# Side-chain changes in a nanobody modelled against a Treponema RelE/ParE toxin

## The starting design

The target was a type II toxin-antitoxin system RelE/ParE family toxin from Treponema sp., possibly a single domain of it, and the binder was a nanobody (VHH). All structures and binding outcomes here are computer predictions, not measurements.

Target: MPNTIHYSPEALADMDDTYDYIRFELQNPIAAKNTIDGIRNAIQDLKTLDNIGVKVFLPNGLETAYRFIHFKKYLIFYRQIEHDVFIDRIMHESRDYIRILFGDVIK

Starting design: QVQLVESGGGLVQAEGSLRLSCLVSGDISSNYILGWYRQAPGKQREFVARILFDGSTYYADSVRGRFTISKDNSKKTLYLQMGSLQPEDTAVYYCRLIDGYDYWGQGTQVTVSS

The two are predicted to dock like this:
């Protein structure tokens, strides 16, 4: 049974921001399209492949609920719970993803 | 740090109703996933219902139409409204929160008598 893919609002905004940066800041519409298409295609692998990619650990070694997969220099962070896959964030590998994933806290 | 405390369980007659609550304390990530699971005697823990930070809901087939998951953000409380209860709904019900971490509550017993 294939998994169901759910995008967070943050992940959708990340894709839009990635597209806009490459398209308008870097003035490269071909690369913008190819990057977004590649990210979408990589996410499709999660429909049939469970828990692939790299498990995220904190610097102190504590395991988190997150995993990521790659497309080029982009990391696609997700959590899988049973047959539901939640795409949490999509960002360039140079970014501080621990801060980004854990930075928004509801007190 | 994060604690989940369930309440509202008890003994109820078949076709009856119960409302479970789960109080969330501590700091949690804004992209949380909240849900209810249950474990009947001699069975594995099974998914019941889930609500995402954006309000989207999902139900196991066995409870769809009878149970309603909801949350009150101001009270940091997750609810499960259970209607048309049957003896096979008898179980310990657990609250689960997944943000960057995976947390479970202690559980609350629901017993449905015939």
């Amino acid at each position: 049974m294939p998994n169901t893919i759910h995008y967070s609002p943050e992940a959708l905004a990340d894709m839009d921001d990635t597209y806009d940066y490459i398209r308008f800041e870097l003035q490269n519409p071909i690369a913008a399209k190819n990057t977004i298409d590649g990210i979408r295609n990589a996410i499709q692998d999660l429909k049939t492949l469970d828990n692939i990619g790299v498990k995220v650990f904190l610097p102190n070694g504590l395991e988190t609920a997150y995993r990521f997969i790659h497309f080029k220099k982009y990391l696609i962070f997700y959590r899988q719970i049973e047959h539901d896959v939640f795409i949490d964030r999509i960002m360039h590998e140079s970014r501080d993803y621990i801060r980004i994933l854990f930075g928004d806290v509801i007190k | 740090q994060v604690q989940l405390v369930e309440s509202g369980g008890g003994l109820v007659q078949a076709e009856g109703s119960l409302r479970l609550s789960c109080l969330v304390s501590g700091d949690i990530s804004s992209n949380y996933i909240l849900g209810w699971y249950r474990q009947a005697p001699g069975k594995q823990r099974e998914f019941v219902a889930r609500i995402l930070f954006d309000g989207s809901t999902y139900y196991a087939d066995s409870v769809r139409g009878r149970f309603t998951i909801s949350k009150d953000n101001s009270k940091k409380t997750l609810y499960l409204q259970m209607g048309s209860l049957q003896p096979e709904d008898t179980a310990v019900y657990y609250c689960r929160l997944i943000d960057g971490y995976d947390y479970w509550g202690q559980g609350t017993q629901v017993t449905v008598s015939s």

Residues are numbered sequentially along each chain, not by an antibody scheme. In CDR1, I33 rested on the target's strand residues R79, I81 and F86, while residues 27 to 32 largely faced its C-terminal stretch. In CDR2, R50 formed salt bridges with target E82 and D84, L52 met F86, and F53 met S8 and P9. Framework Y37 and CDR3 R96 also engaged E82. Further along CDR3, the backbone hydrogen-bonded to target R79 and A65, and Y101 lay against L58, L62 and F102.

Each variant was made from, and compared with, the best design so far, called the baseline.

## CDR3 and the target's acidic loop

In the presence of G100I, in CDR3, predicted binding was enhanced. Glycine had offered only a backbone hydrogen bond to target A65. Isoleucine kept it and added packing against T64, F102, V105 and I106, probably filling a largely nonpolar space. Although CDR1 lost backbone hydrogen bonds to target D104 and I106, the change was carried forward.

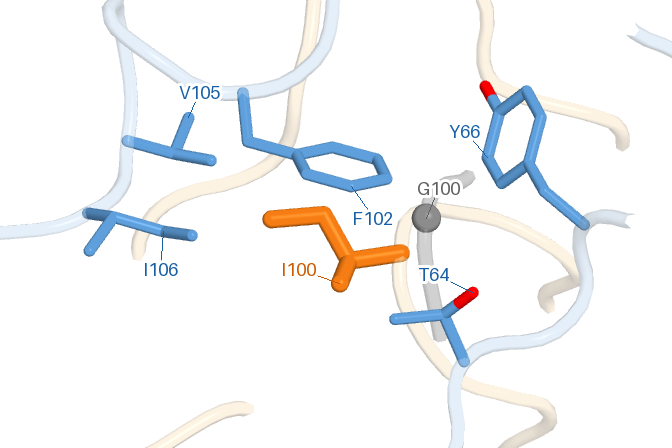
G100I beside target T64, F102, V105 and I106, with the old side chain in gray, the new one in orange and target residues in blue. These views use one predicted model apiece and draw its polar contacts as dashes; some don't hold up in repeat predictions, and the text doesn't count them.

R50W, in CDR2, greatly weakened predicted binding, and the variant could not be placed reliably on the target. Arginine had paired with target E82 and D84 and touched F86. A bulky, uncharged tryptophan cannot form such salt bridges, a likely reason for the loss. R50 was kept.

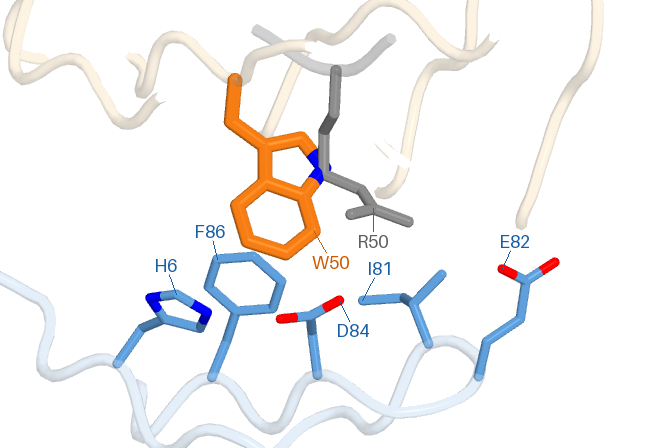
R50W with target I81, E82, D84 and F86.

Applied together, R50K and Y101L were predicted to be detrimental. Lysine preserved the charge and the salt bridge to target D84, but not the contacts with E82 and F86. In CDR3, leucine reached only target T64, where tyrosine had also covered L62 and E63. Either loss could have contributed, and neither change was adopted.

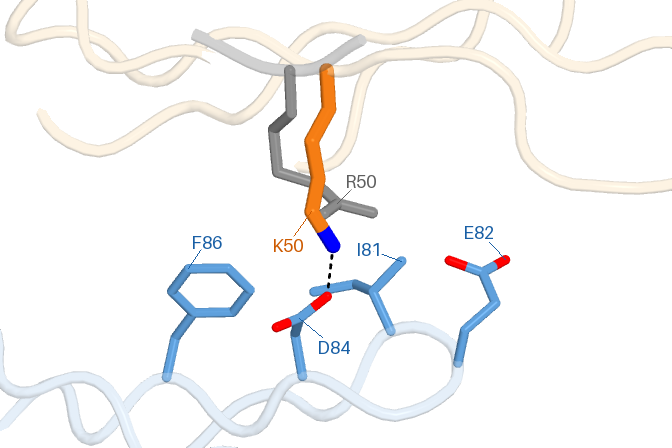
R50K with target I81, E82, D84 and F86.

The variant combining Y58F in CDR2 with Y101F in CDR3 performed better than the baseline in the predictions. Each change removed a hydroxyl and kept the ring. Binder F58 touched target H6 as tyrosine had, while F101 retained L62, E63 and T64 and also reached the target's L58. A less polar ring may have suited these leucines, but the changes were not separated. Both were carried forward.

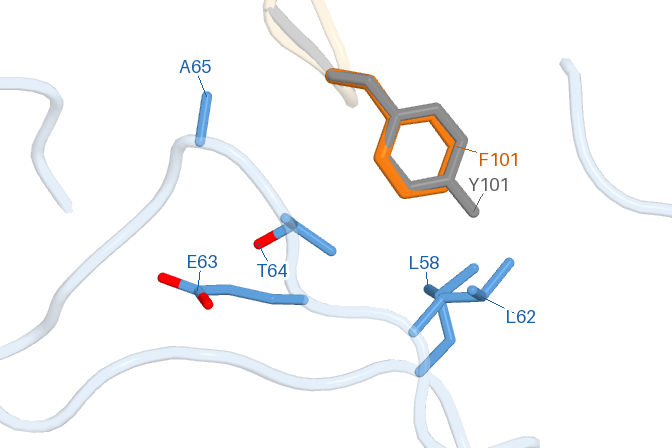
Y101F with target L58, L62, E63, T64 and A65.

With F101D, predicted affinity was severely compromised, and no dependable binding arrangement emerged. The change replaced the ring lying along target L58, L62, E63 and T64 with a short carboxylate, presumably a poor partner for both the leucines and the acidic E63. F101 stayed.

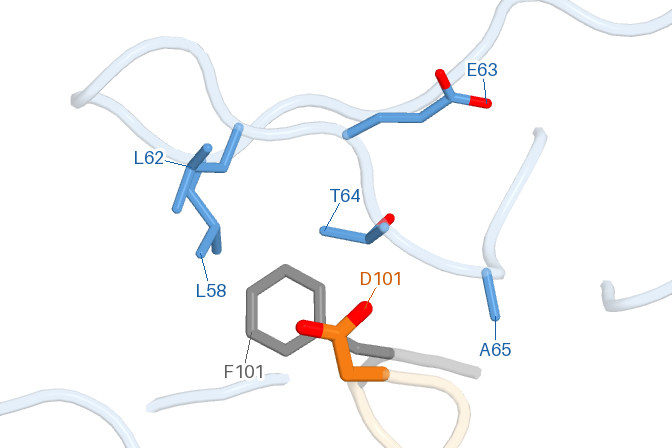
F101D with target L58, L62, E63, T64 and A65.

## CDR1 and CDR2 at the target's strands and first helix

With I33P in CDR1, modelled binding was sharply diminished, and the complex was too uncertain to interpret. Isoleucine had spanned target R79, I81 and F86. Proline has less reach and no backbone NH, so it may have disturbed the nanobody's local structure as well as this packing. It was discarded.

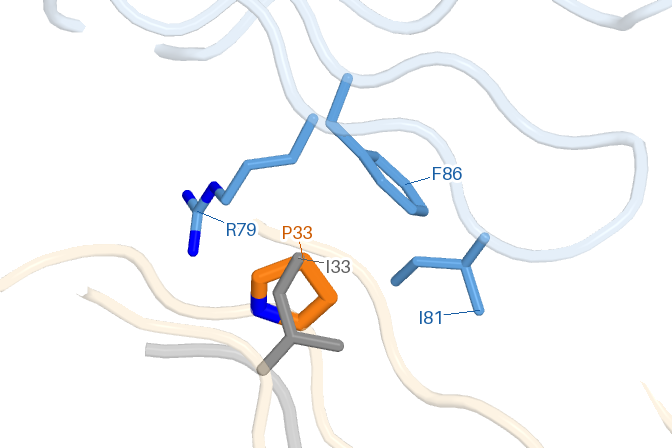
I33P with target R79, I81 and F86.

I33V weakened predicted binding. Valine, one carbon smaller, still touched target I81 but no longer R79 or F86. The site appeared to need the length of isoleucine as well as its nonpolar character, and I33 was retained.

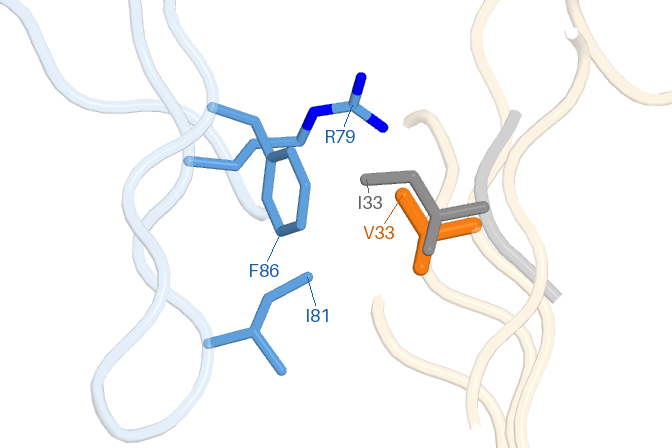
I33V with target R79, I81 and F86.

L52D, in CDR2, was predicted to be strongly detrimental. Aspartate still lay against target F86, but binder I33 lost contact with R79 and R50 lost its salt bridge to E82. A negative charge against an aromatic surface probably unsettled the neighbouring interactions. L52 was kept.

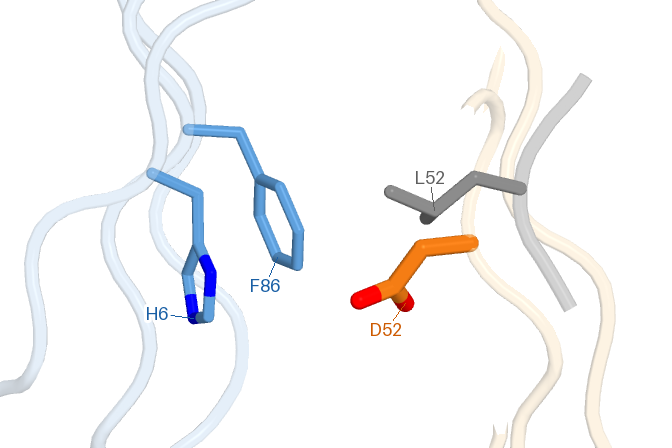
L52D with target H6 and F86.

The F53Y form, also altered in CDR2, was predicted to outperform the baseline. Phenylalanine had rested on target P9, whereas tyrosine lay against E10 in the same helix and hydrogen-bonded to it. Binder S30 also gained hydrogen bonds to target D104. The added hydroxyl apparently suited the nearby carboxylate, and the change joined the baseline.

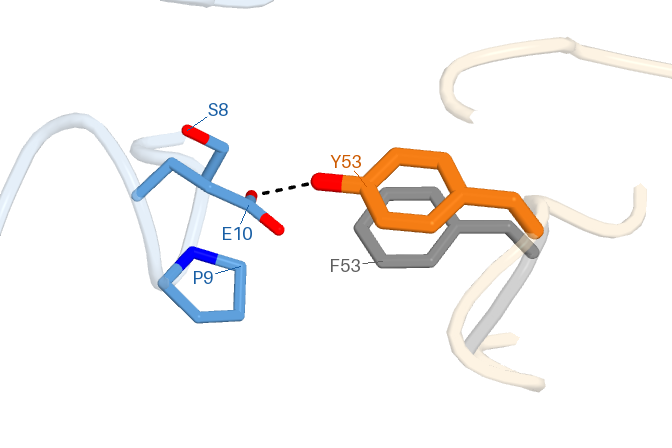
F53Y with target S8, P9 and E10.

## The margins of CDR3 and CDR1

Predicted affinity was compromised by F101S. Serine only grazed target E63, giving up the ring's coverage of L58, L62 and T64. Binder I100 picked up a contact with target L58, but this apparently did not compensate, and the baseline stood.

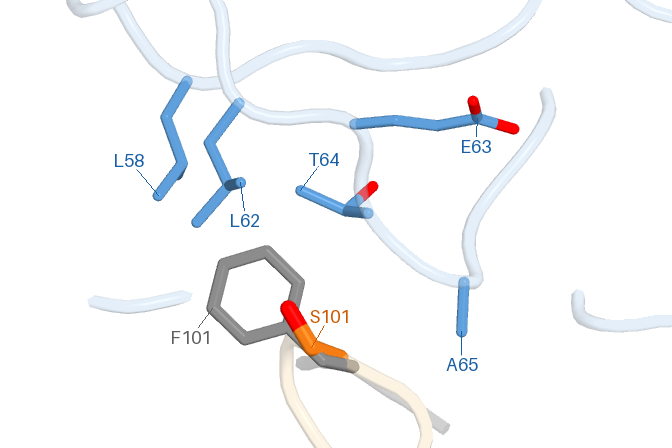
F101S with target L58, L62, E63, T64 and A65.

In the presence of Y32W, in CDR1, computed binding was enhanced. Tyrosine had made only marginal contact with target R79, and tryptophan had no persistent partner on the target. The contacts therefore did not explain the gain, although the larger ring might have supported the loop's shape. W32 was carried forward.

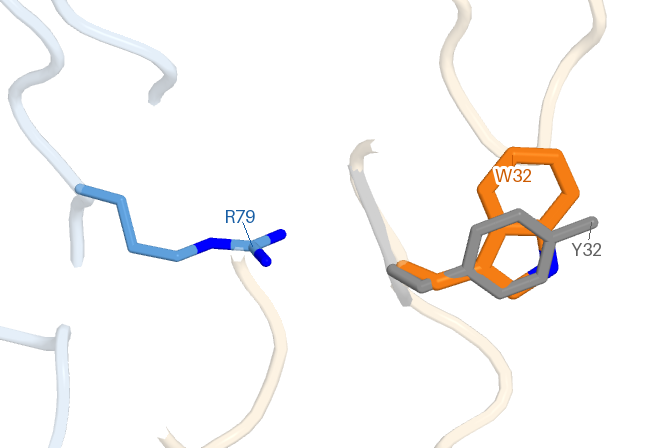
Y32W with target R79.

## The contacts around target E82

R50A greatly weakened predicted binding. Arginine had packed against target I81 and F86 while pairing with E82 and D84, and alanine sustained none of this. Binder Y37 and R96 also lost their polar bonds to E82, and I100 lost contact with I106, despite new packing of Y37 on I81 and I98 on R79. R50 thus seemed to organize the surrounding network, and it remained.

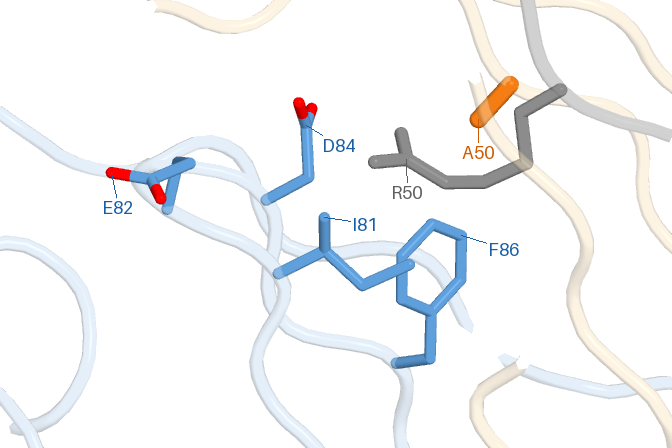
R50A with target I81, E82, D84 and F86.

R96K, at the base of CDR3, was predicted to be detrimental. The salt bridge to target E82 disappeared, and lysine found no lasting contact. Since the charge was unchanged, arginine's longer reach and broad guanidinium group probably mattered. R96 was kept.

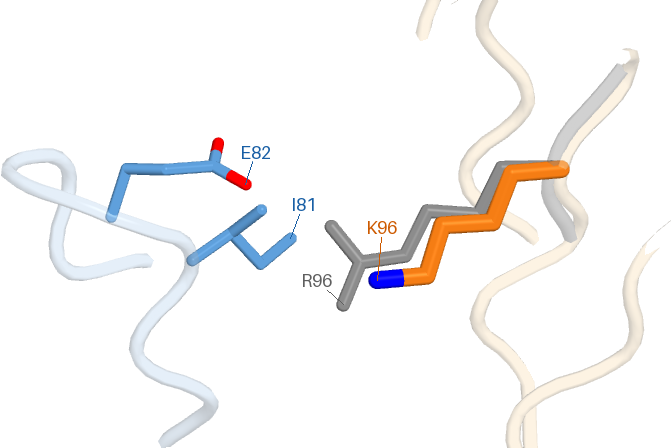
R96K with target I81 and E82.

## The CDR loops around target F86, F102 and P9

The variant with L52F and F101V performed worse than the baseline in the predictions. Binder F52 still met target F86, and Y53 now did too, but R50 and F58 no longer reached it. V101 touched only target L62, although I100 gained L58 and D54 gained P9. Crowding around F86 or reduced coverage at position 101 could each have been responsible. Neither change was retained.

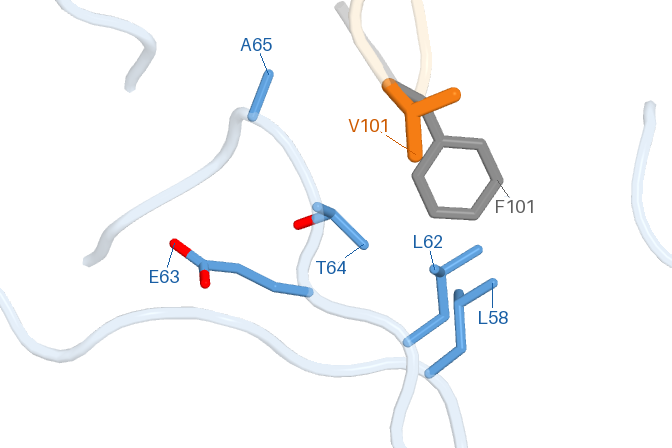
F101V with target L58, L62, E63, T64 and A65.

Predicted affinity was severely compromised by I33V together with I100A. V33 touched target I81 and F86 but missed R79. A100 kept the A65 backbone bond and contact with F102, but lost T64, V105 and I106. Binder R50 also parted from F86, and Y53 from E10. I33V alone had cost less on an earlier baseline, suggesting that shortening residue 100 added to the loss. Both isoleucines stayed.

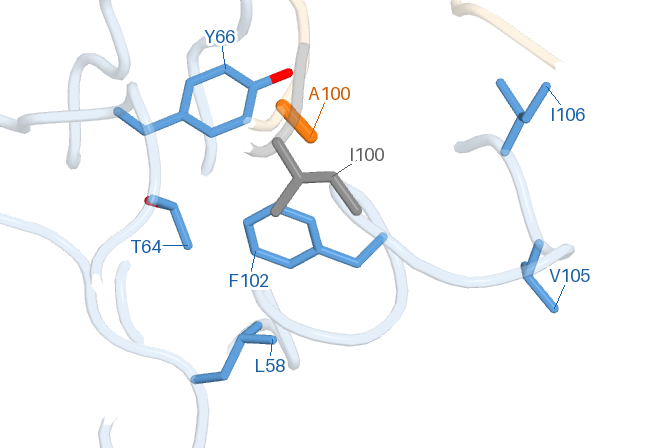
I100A with target L58, T64, Y66, F102, V105 and I106.

With D54P in CDR2, modelled binding was diminished. Proline packed against target P9, which aspartate had only brushed, but the adjacent Y53 lost its packing and hydrogen bond with E10. The restricted backbone may have redirected the tyrosine. D54 was kept.

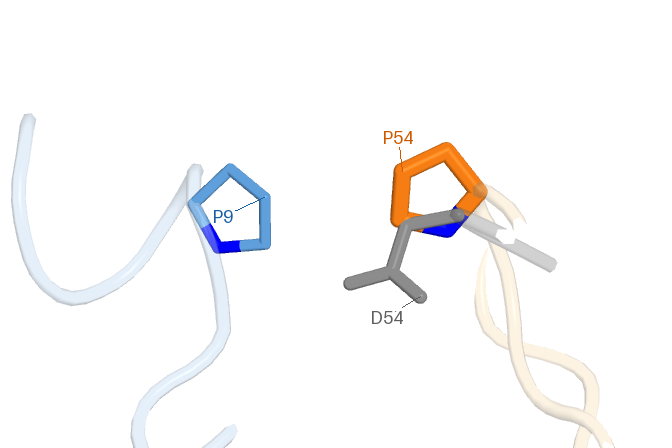
D54P with target P9.

N31Y in CDR1 combined with D54F in CDR2 greatly weakened predicted binding and left the nanobody without a credible placement. N31 had made a backbone hydrogen bond to target R79, and D54 had sat at the edge of P9. Large rings may not have fitted in place of these small polar residues, but their separate effects were unknown. The pair was discarded.

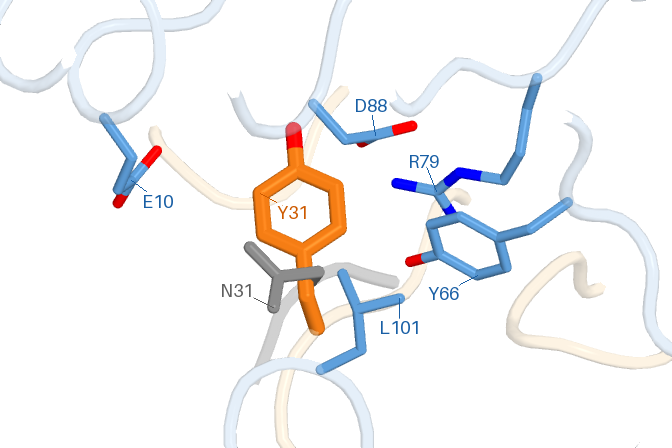
N31Y, with the variant laid onto the earlier design's pose, beside target E10, Y66, R79, D88 and L101.

## The overall interface

The best design carried Y32W, F53Y, Y58F, G100I and Y101F. It was predicted to bind far better than the starting design, with a confidently modelled interface.

Final design: QVQLVESGGGLVQAEGSLRLSCLVSGDISSNWILGWYRQAPGKQREFVARILYDGSTFYADSVRGRFTISKDNSKKTLYLQMGSLQPEDTAVYYCRLIDIFDYWGQGTQVTVSS

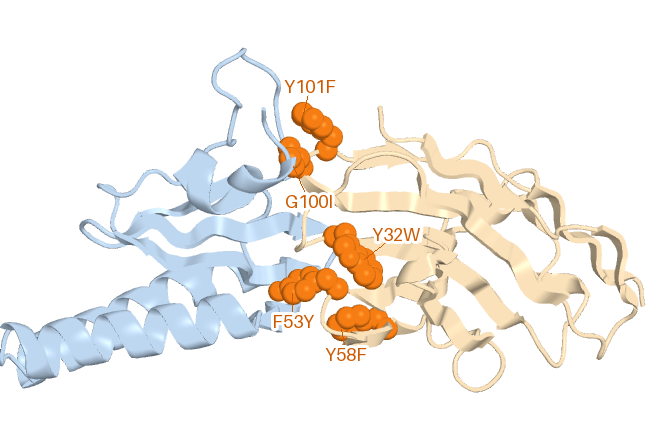
The final complex, with the target in pale blue, the binder in pale orange and side chains that differ from the start as orange spheres.

The predictions favored arginine at binder positions 50 and 96, facing the target's acidic loop: R50 paired with E82 and D84, and R96 with E82, assisted by Y37. Beside this, they favored nonpolar I33 and L52 over the strand surface formed by I81 and F86, with backbone hydrogen bonds from N31 and I98 to target R79. In CDR3, they favored isoleucine at 100 against target F102, V105 and I106, and phenylalanine at 101 along the L58 to T64 loop. Tyrosine at 53 supplied a hydrogen bond to target E10. W32 was favored for unclear reasons, and F58 only as part of a pair.

The predictions disfavored replacing either arginine, even with lysine at 96, as well as acidic residues at 52 or 101, proline at 33 or 54, and smaller side chains at 33, 101 and probably 100. Adding aromatic bulk at 31 and 54 together was also unfavorable.